The target is a bacterial nucleoid-associated protein of the YbaB/EbfC family. Its binding site lay along a long N-terminal helix and a second helix near the C-terminus, together with a short loop and the tail of the chain. Both helices mix hydrophobic side chains with lysines.

Target sequence: MFDKMKQLMELKKQADQIKRELDAITTEVSEVPGVKVVVTGSQSFRSIEIDGELLNVDNKRRLEGDLLRSVNAAIKKSQQLAAQKMKDVMPGLPGF

Starting design, a minibinder of 64 residues: MDPKVRRYIDFAEAFFRRNGYDPRNPRVKEMIVFAGLVLHIAYEGTGSPEEMASFAEALRRADQ

Predicted complex (target, then binder):
Amino acid sequence: MFDKMKQLMELKKQADQIKRELDAITTEVSEVPGVKVVVTGSQSFRSIEIDGELLNVDNKRRLEGDLLRSVNAAIKKSQQLAAQKMKDVMPGLPGF
Amino acid sequence: MDPKVRRYIDFAEAFFRRNGYDPRNPRVKEMIVFAGLVLHIAYEGTGSPEEMASFAEALRRADQ
């Protein structure tokens, strides 16, 4: 019977490598026209691009809502990427 | 179990359920705990000894 703490520490080494792979995976989210958000599989945001046509005082409340929606969509997409990565690597995990 | 660890495991479980995996399957339970560990590391960094012990206990329970 293996010590579960030792088994977990070995799995942690593999999880650290998977985390580095998640850091390298990016996805572009264009939830609303004119706002583009790039996020990693580890929820690190890399860029937010806003069309210049949206940058005027009359659009403040609309842009704030669009940004909120875009960031939330990017978070959901990042979570989906992480979960899909876990599904893809499960057959190769040692000790499972 | 540490409440933060539980949240990551529960989050991973919801994703696996949504994708058709049965969390009553011991193999799936272990996958869920491992996915929770990965998400914890990705979002929080290296866990404390207490958090790692919580993950170890979760793995022990999944192996029933």

At the start, the binder's second helix ran through the middle of the site, with Phe34 and Val38 against target Ala15, Ile18 and Met86. Its third helix met the target's N-terminal end, where binder Asp63 formed a salt bridge with Lys4, and its first helix touched target Ala83 and Lys87. All structures and outcomes described here were computed from models of the interface, not measured. Each design added one mutation to the incumbent, the best design up to that point.

## Design 1: Met31Gln

Met31Gln, in the binder's second helix, left the predicted stability of the complex about the same. Methionine had rested against target Met90, whereas the similarly sized but polar glutamine met Leu93. Binder Arg27 and Glu30 let go of target Phe96, while binder Tyr21 reached the tail and Glu30 hydrogen-bonded to target Gln7. These gains and losses may have cancelled, and the starting design remained the incumbent.

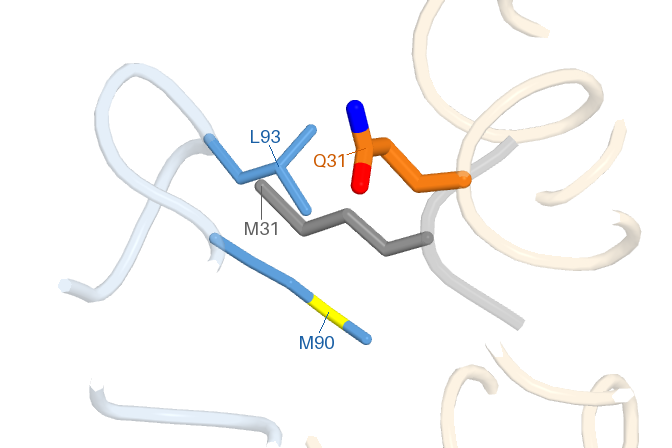
Met31Gln is shown with the old side chain in gray, the new one in orange, and target Met90 and Leu93 in blue. Here and below, any dashes link polar atoms that lie close in one sampled model; the discussion ignores those that don't recur across predictions.

## Design 2: Ala42Ile

Ala42Ile was predicted to stabilize the complex. Near the end of the second helix, alanine had only grazed target Lys19 and Ser42. Isoleucine settled against both and reached Leu22, suggesting that its larger, branched hydrocarbon filled space that a methyl group left empty. Binder Ile41 also gained contact with target Ala15, although binder Tyr43 lost target Ser42. The mutation was carried forward.

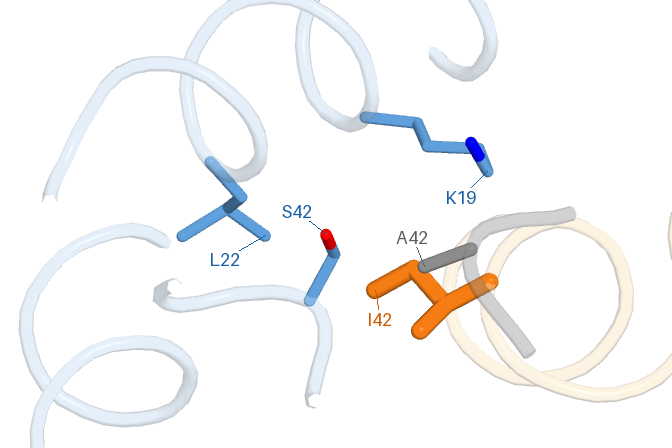
Ala42Ile is shown beside target Lys19, Leu22 and Ser42.

## Design 3: Leu59Met

In the third helix, Leu59Met was predicted to destabilize the complex and was not kept. Leucine had nestled among target Lys4, Gln7, Leu8 and Leu11. The variant could not be placed reliably, so its contacts were unknown. Methionine is also hydrophobic, but its longer, more flexible chain may have fitted less well.

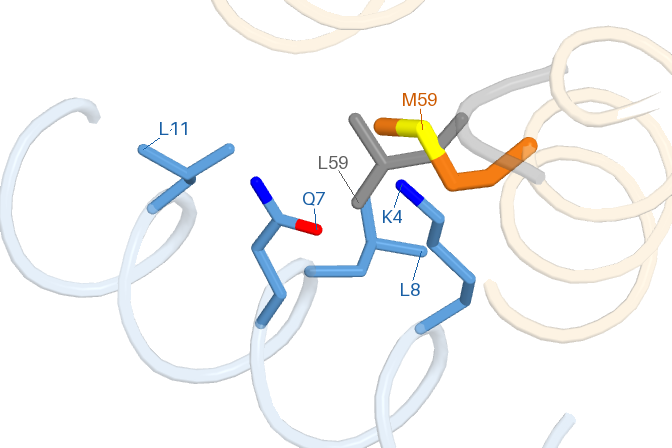
Leu59Met is shown with target Lys4, Gln7, Leu8 and Leu11.

## Design 4: Arg60Glu

Reversing a charge with Arg60Glu made little difference to predicted stability, and the incumbent stood. This third-helix arginine had touched target Met1 and Lys4, and glutamate kept only Lys4. An acid beside a lysine might seem attractive, but no salt bridge appeared, so charge probably mattered little here.

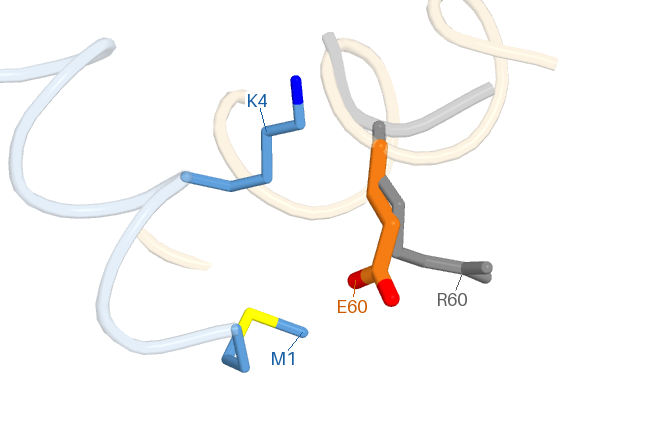
Arg60Glu appears next to target Met1 and Lys4.

## Design 5: Leu59Trp

The model predicted that Leu59Trp would destabilize the complex, so leucine stayed. No dependable arrangement showed what replaced its contacts with the target's N-terminal helix. The indole may have been too bulky, but since methionine also fared worse, a broader inference is that this spot preferred leucine's compact, branched shape.

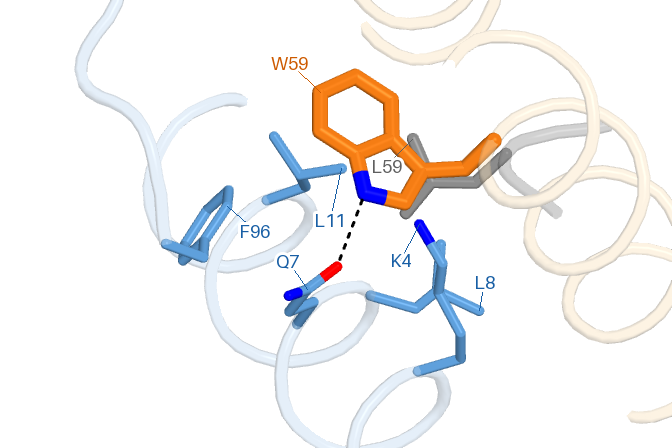
Leu59Trp is drawn with target Lys4, Gln7, Leu8, Leu11 and Phe96.

## Design 6: Asn19Gln

Asn19Gln, at the end of the first helix, was predicted to destabilize the complex and was dropped. Asparagine had hydrogen-bonded to target Lys87, which glutamine merely brushed. Both carry an amide, so the extra methylene probably moved that group out of position.

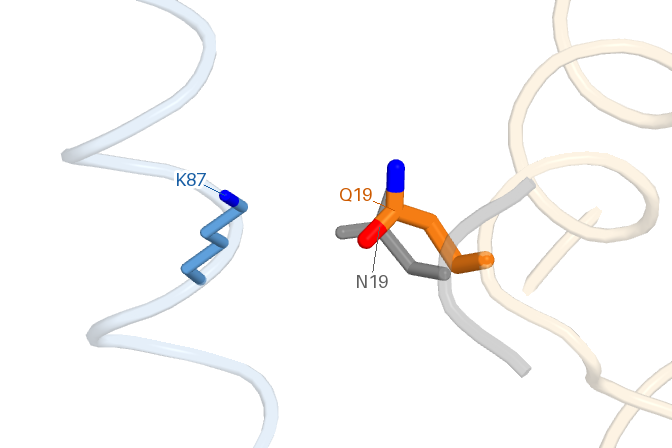
Asn19Gln is shown near target Lys87.

## Design 7: Asn19Asp

Asn19Asp also destabilized the modelled complex. Aspartate lay against target Lys87 and replaced the hydrogen bond with a salt bridge, and binder Glu30 paired with target Lys4. However, binder Phe34, Leu37 and Ala56 lost touch with target Met86, Ala15 and Met5, respectively. Exposed charge pairs compete with water and may not have repaid the lost hydrophobic packing. The incumbent kept Asn19.

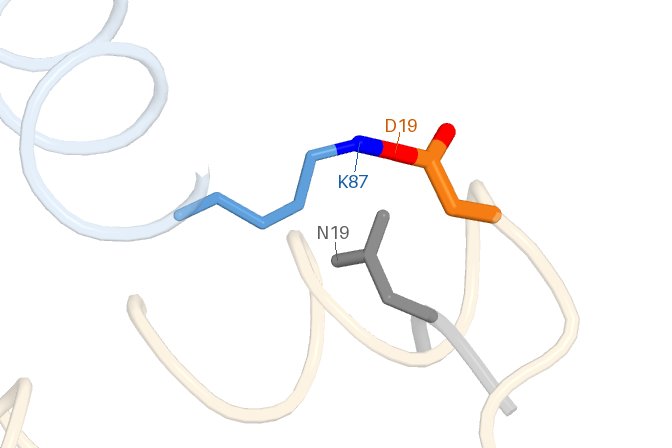
Asn19Asp is drawn alongside target Lys87.

## Design 8: Met31Glu

Met31Glu was predicted to destabilize the complex greatly and was rejected. In the incumbent, methionine lay against target Met90 and Leu93, while the variant had no trustworthy placement. Neutral glutamine had been tolerated in the starting design, which points to the cost of a negative charge beside these nonpolar residues.

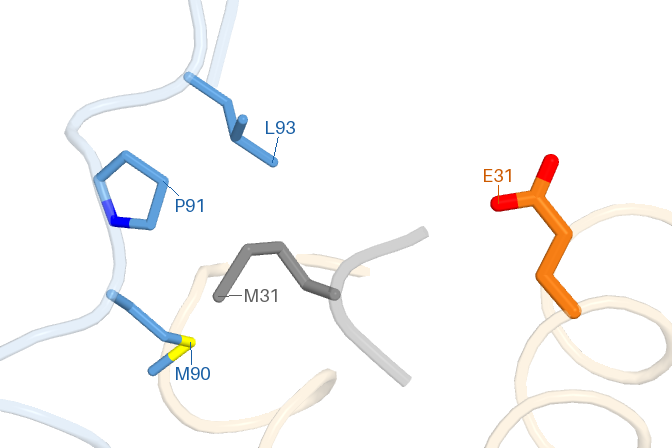
The Met31Glu variant is laid onto the earlier design's pose, with target Met90, Pro91 and Leu93.

## Design 9: Phe15Ala

Trimming a first-helix side chain with Phe15Ala was predicted to stabilize the complex. Phenylalanine had leaned on target Ala83, but with alanine the binder shifted and this position met target Phe96. Binder Phe11 also reached Phe96, and binder Phe16 and Asn19 met target Pro94. Meanwhile, binder Phe34 drew away from target Gln14, Ala15 and Ile18. Removing the ring plausibly made room for the target's tail along the first helix. The new incumbent carried Phe15Ala and Ala42Ile.

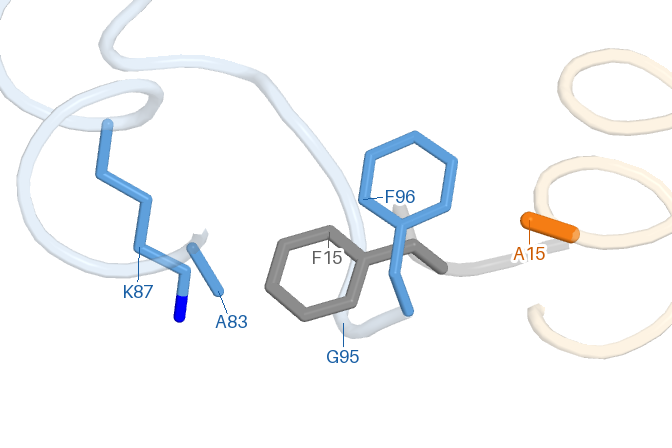
Phe15Ala is shown with target Ala83, Lys87, Gly95 and Phe96.

## Design 10: Ile42Arg

A large destabilization of the complex was predicted for Ile42Arg, so isoleucine was retained. In the shifted pose it had touched target Leu22 and Met86. The variant's position was uncertain, but a long, charged side chain was probably a poor match for those hydrophobic neighbours.

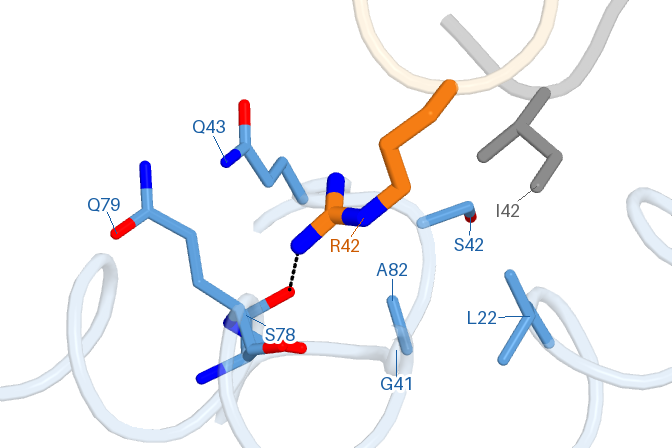
Ile42Arg appears among target Leu22, Gly41, Ser42, Gln43, Ser78, Gln79 and Ala82.

## Design 11: Phe55Pro

Phe55Pro sharply destabilized the predicted complex and was discarded. Phenylalanine had reached target Leu8 from the middle of the third helix, and no reliable binding geometry emerged with proline. Proline lacks the backbone NH needed for helical hydrogen bonding, so it may have distorted the helix as well as removing the aromatic contact.

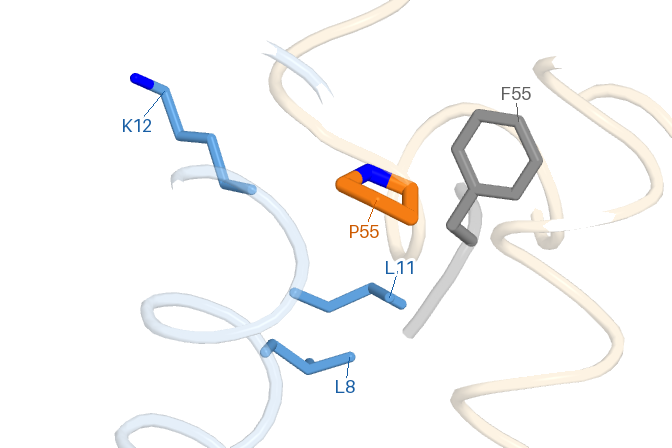
Phe55Pro is shown with target Leu8, Leu11 and Lys12.

## Design 12: Ile42Glu

Ile42Glu was predicted to destabilize the complex severely, leaving the incumbent unchanged. The model could not establish what became of isoleucine's contacts with target Leu22 and Met86. With both arginine and glutamate disfavoured, the likely difficulty was burying a charge of either sign.

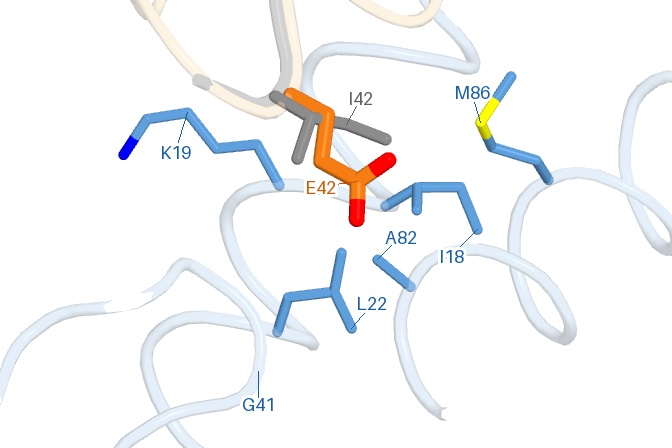
The Ile42Glu variant is laid onto the earlier design's pose, with target Ile18, Lys19, Leu22, Gly41, Ala82 and Met86.

## Design 13: Ile41Tyr

In the second helix, Ile41Tyr strongly destabilized the computed complex and was set aside. Isoleucine had fitted against target Lys12, Ala15 and Asp16. Tyrosine's long, rigid side chain may have crowded the helices apart, although the variant's structure was too uncertain to show this.

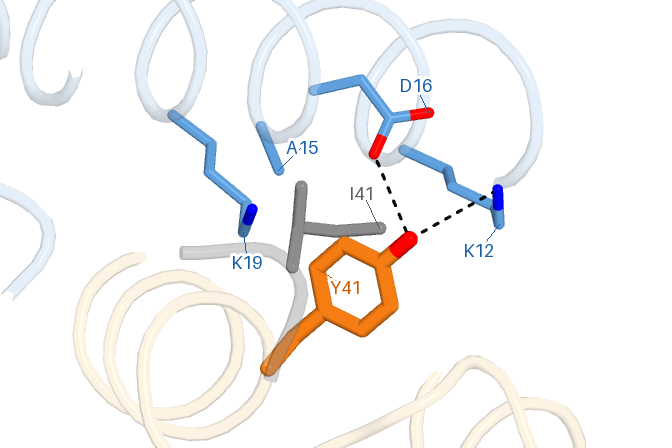
Ile41Tyr is drawn with target Lys12, Ala15, Asp16 and Lys19.

## Design 14: Phe34Lys

Phe34Lys, also in the second helix, was predicted to stabilize the complex. The ring had contacted target Leu8, Leu11 and Met90. Lysine kept Leu11 and Met90 and added a hydrogen bond to target Gln7. Its hydrocarbon stem and charged tip may have suited this boundary between nonpolar and polar surface. Elsewhere, binder Met52 gained target Met5 and Met9, while binder Phe55 and Arg60 lost target Leu8 and Met1, respectively. This design became the incumbent.

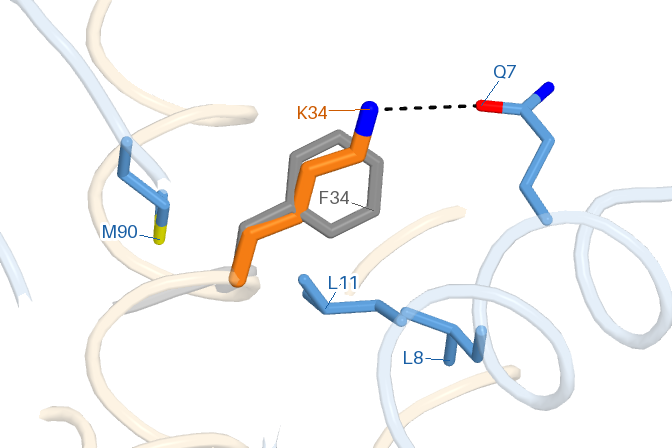
Phe34Lys is shown beside target Gln7, Leu8, Leu11 and Met90.

## Design 15: Leu37Phe

One helical turn along, Leu37Phe stabilized the modelled complex and was carried forward. Phenylalanine preserved leucine's contacts with target Leu8 and Leu11 and extended to Lys12, which binder Met52 gave up. At the target's tail, binder Arg18 hydrogen-bonded to the backbone of Phe96, and binder Tyr21 bonded to the backbone of Gly92 while resting on Pro94. Both the broader ring and these distant adjustments may have contributed.

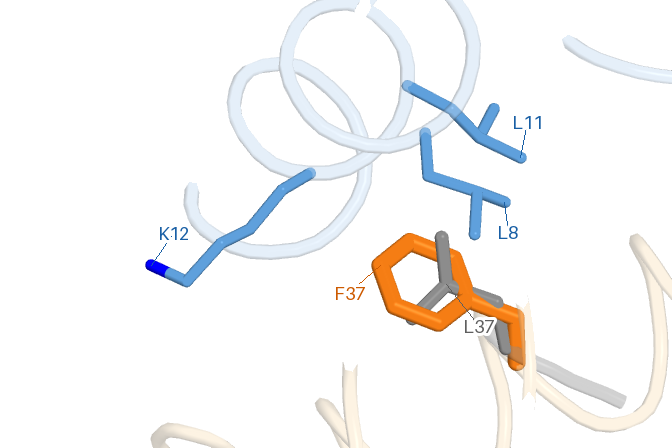
Leu37Phe appears with target Leu8, Leu11 and Lys12.

## Design 16: Ile42Asp

Ile42Asp was predicted to destabilize the complex by a wide margin and was not adopted. Isoleucine had been surrounded by target Ile18, Lys19, Leu22, Ser42 and Met86, whereas aspartate found no lasting partner. The binder shifted, its Arg18 and Asn19 lost their hydrogen bonds to the tail, and its Tyr21 left target Pro94. New contacts from binder Ala12 to target Phe96, and from binder Glu30 to target Gln7 and Leu11, apparently did not compensate. The result again suggested a pocket unsuited to charge.

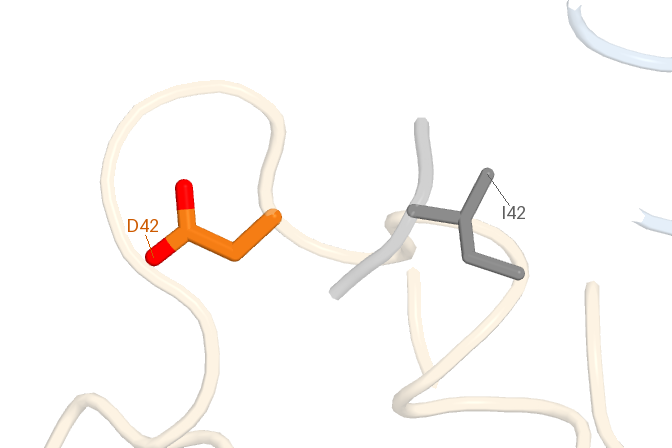
Ile42Asp is shown with the old binder laid onto the new pose and no target residue near enough to draw.

## Design 17: Lys34Arg

With Lys34Arg, predicted stability was essentially unchanged, and lysine stayed. In the incumbent, lysine touched target Leu11 but no longer bonded to Gln7. Arginine kept Leu11 and restored that hydrogen bond, while binder Tyr21 lost target Pro94. Either long, positive side chain seemed to serve.

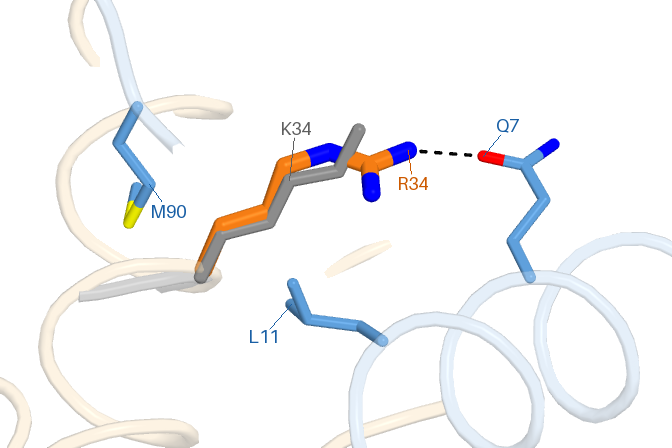
Lys34Arg is drawn with target Gln7, Leu11 and Met90.

## The best design and what the target favoured

Design 15, combining Phe15Ala, Phe34Lys, Leu37Phe and Ala42Ile, ranked best overall. It was predicted to form a far more stable complex than the starting design, and its interface was modelled with confidence.

Final sequence: MDPKVRRYIDFAEAAFRRNGYDPRNPRVKEMIVKAGFVLHIIYEGTGSPEEMASFAEALRRADQ

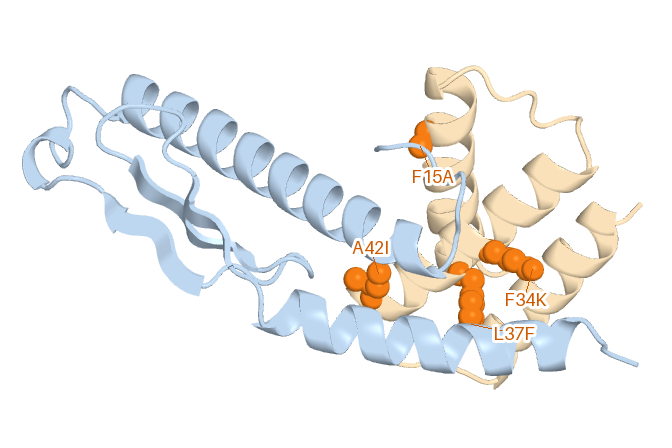
The whole final complex is shown with the target in pale blue, the binder in pale orange, and side chains that differ from the start as orange spheres.

The predictions favoured a largely hydrophobic second helix at the centre of the interface. On the binder, that meant a branched Ile42 in the pocket around target Ile18, Leu22 and Met86, an aromatic Phe37 against target Leu8, Leu11 and Lys12, and compact Val38 and Ile41 over target Ala15. Binder position 34 suited lysine or arginine, with a long stem to lie against target Leu11.

On one flank, the models preferred a small residue at binder position 15, with binder Phe11 and Phe16 against the target's tail and binder Arg18, Asn19 and Tyr21 hydrogen-bonding to its backbone. On the other, they preferred leucine at binder position 59 beside target Leu8. Nearby, binder Met52 met target Met5 and Met9, and binder Asp63 paired with target Lys4, although neither binder residue was varied.

The predictions argued most strongly against a charge at binder position 42, glutamate at 31, tyrosine at 41 and proline at 55. They also disfavoured methionine or tryptophan at 59 and, in the earlier pose, glutamine or aspartate at 19. Overall, they favoured nonpolar side chains sized to the available space, with polar groups around the edges.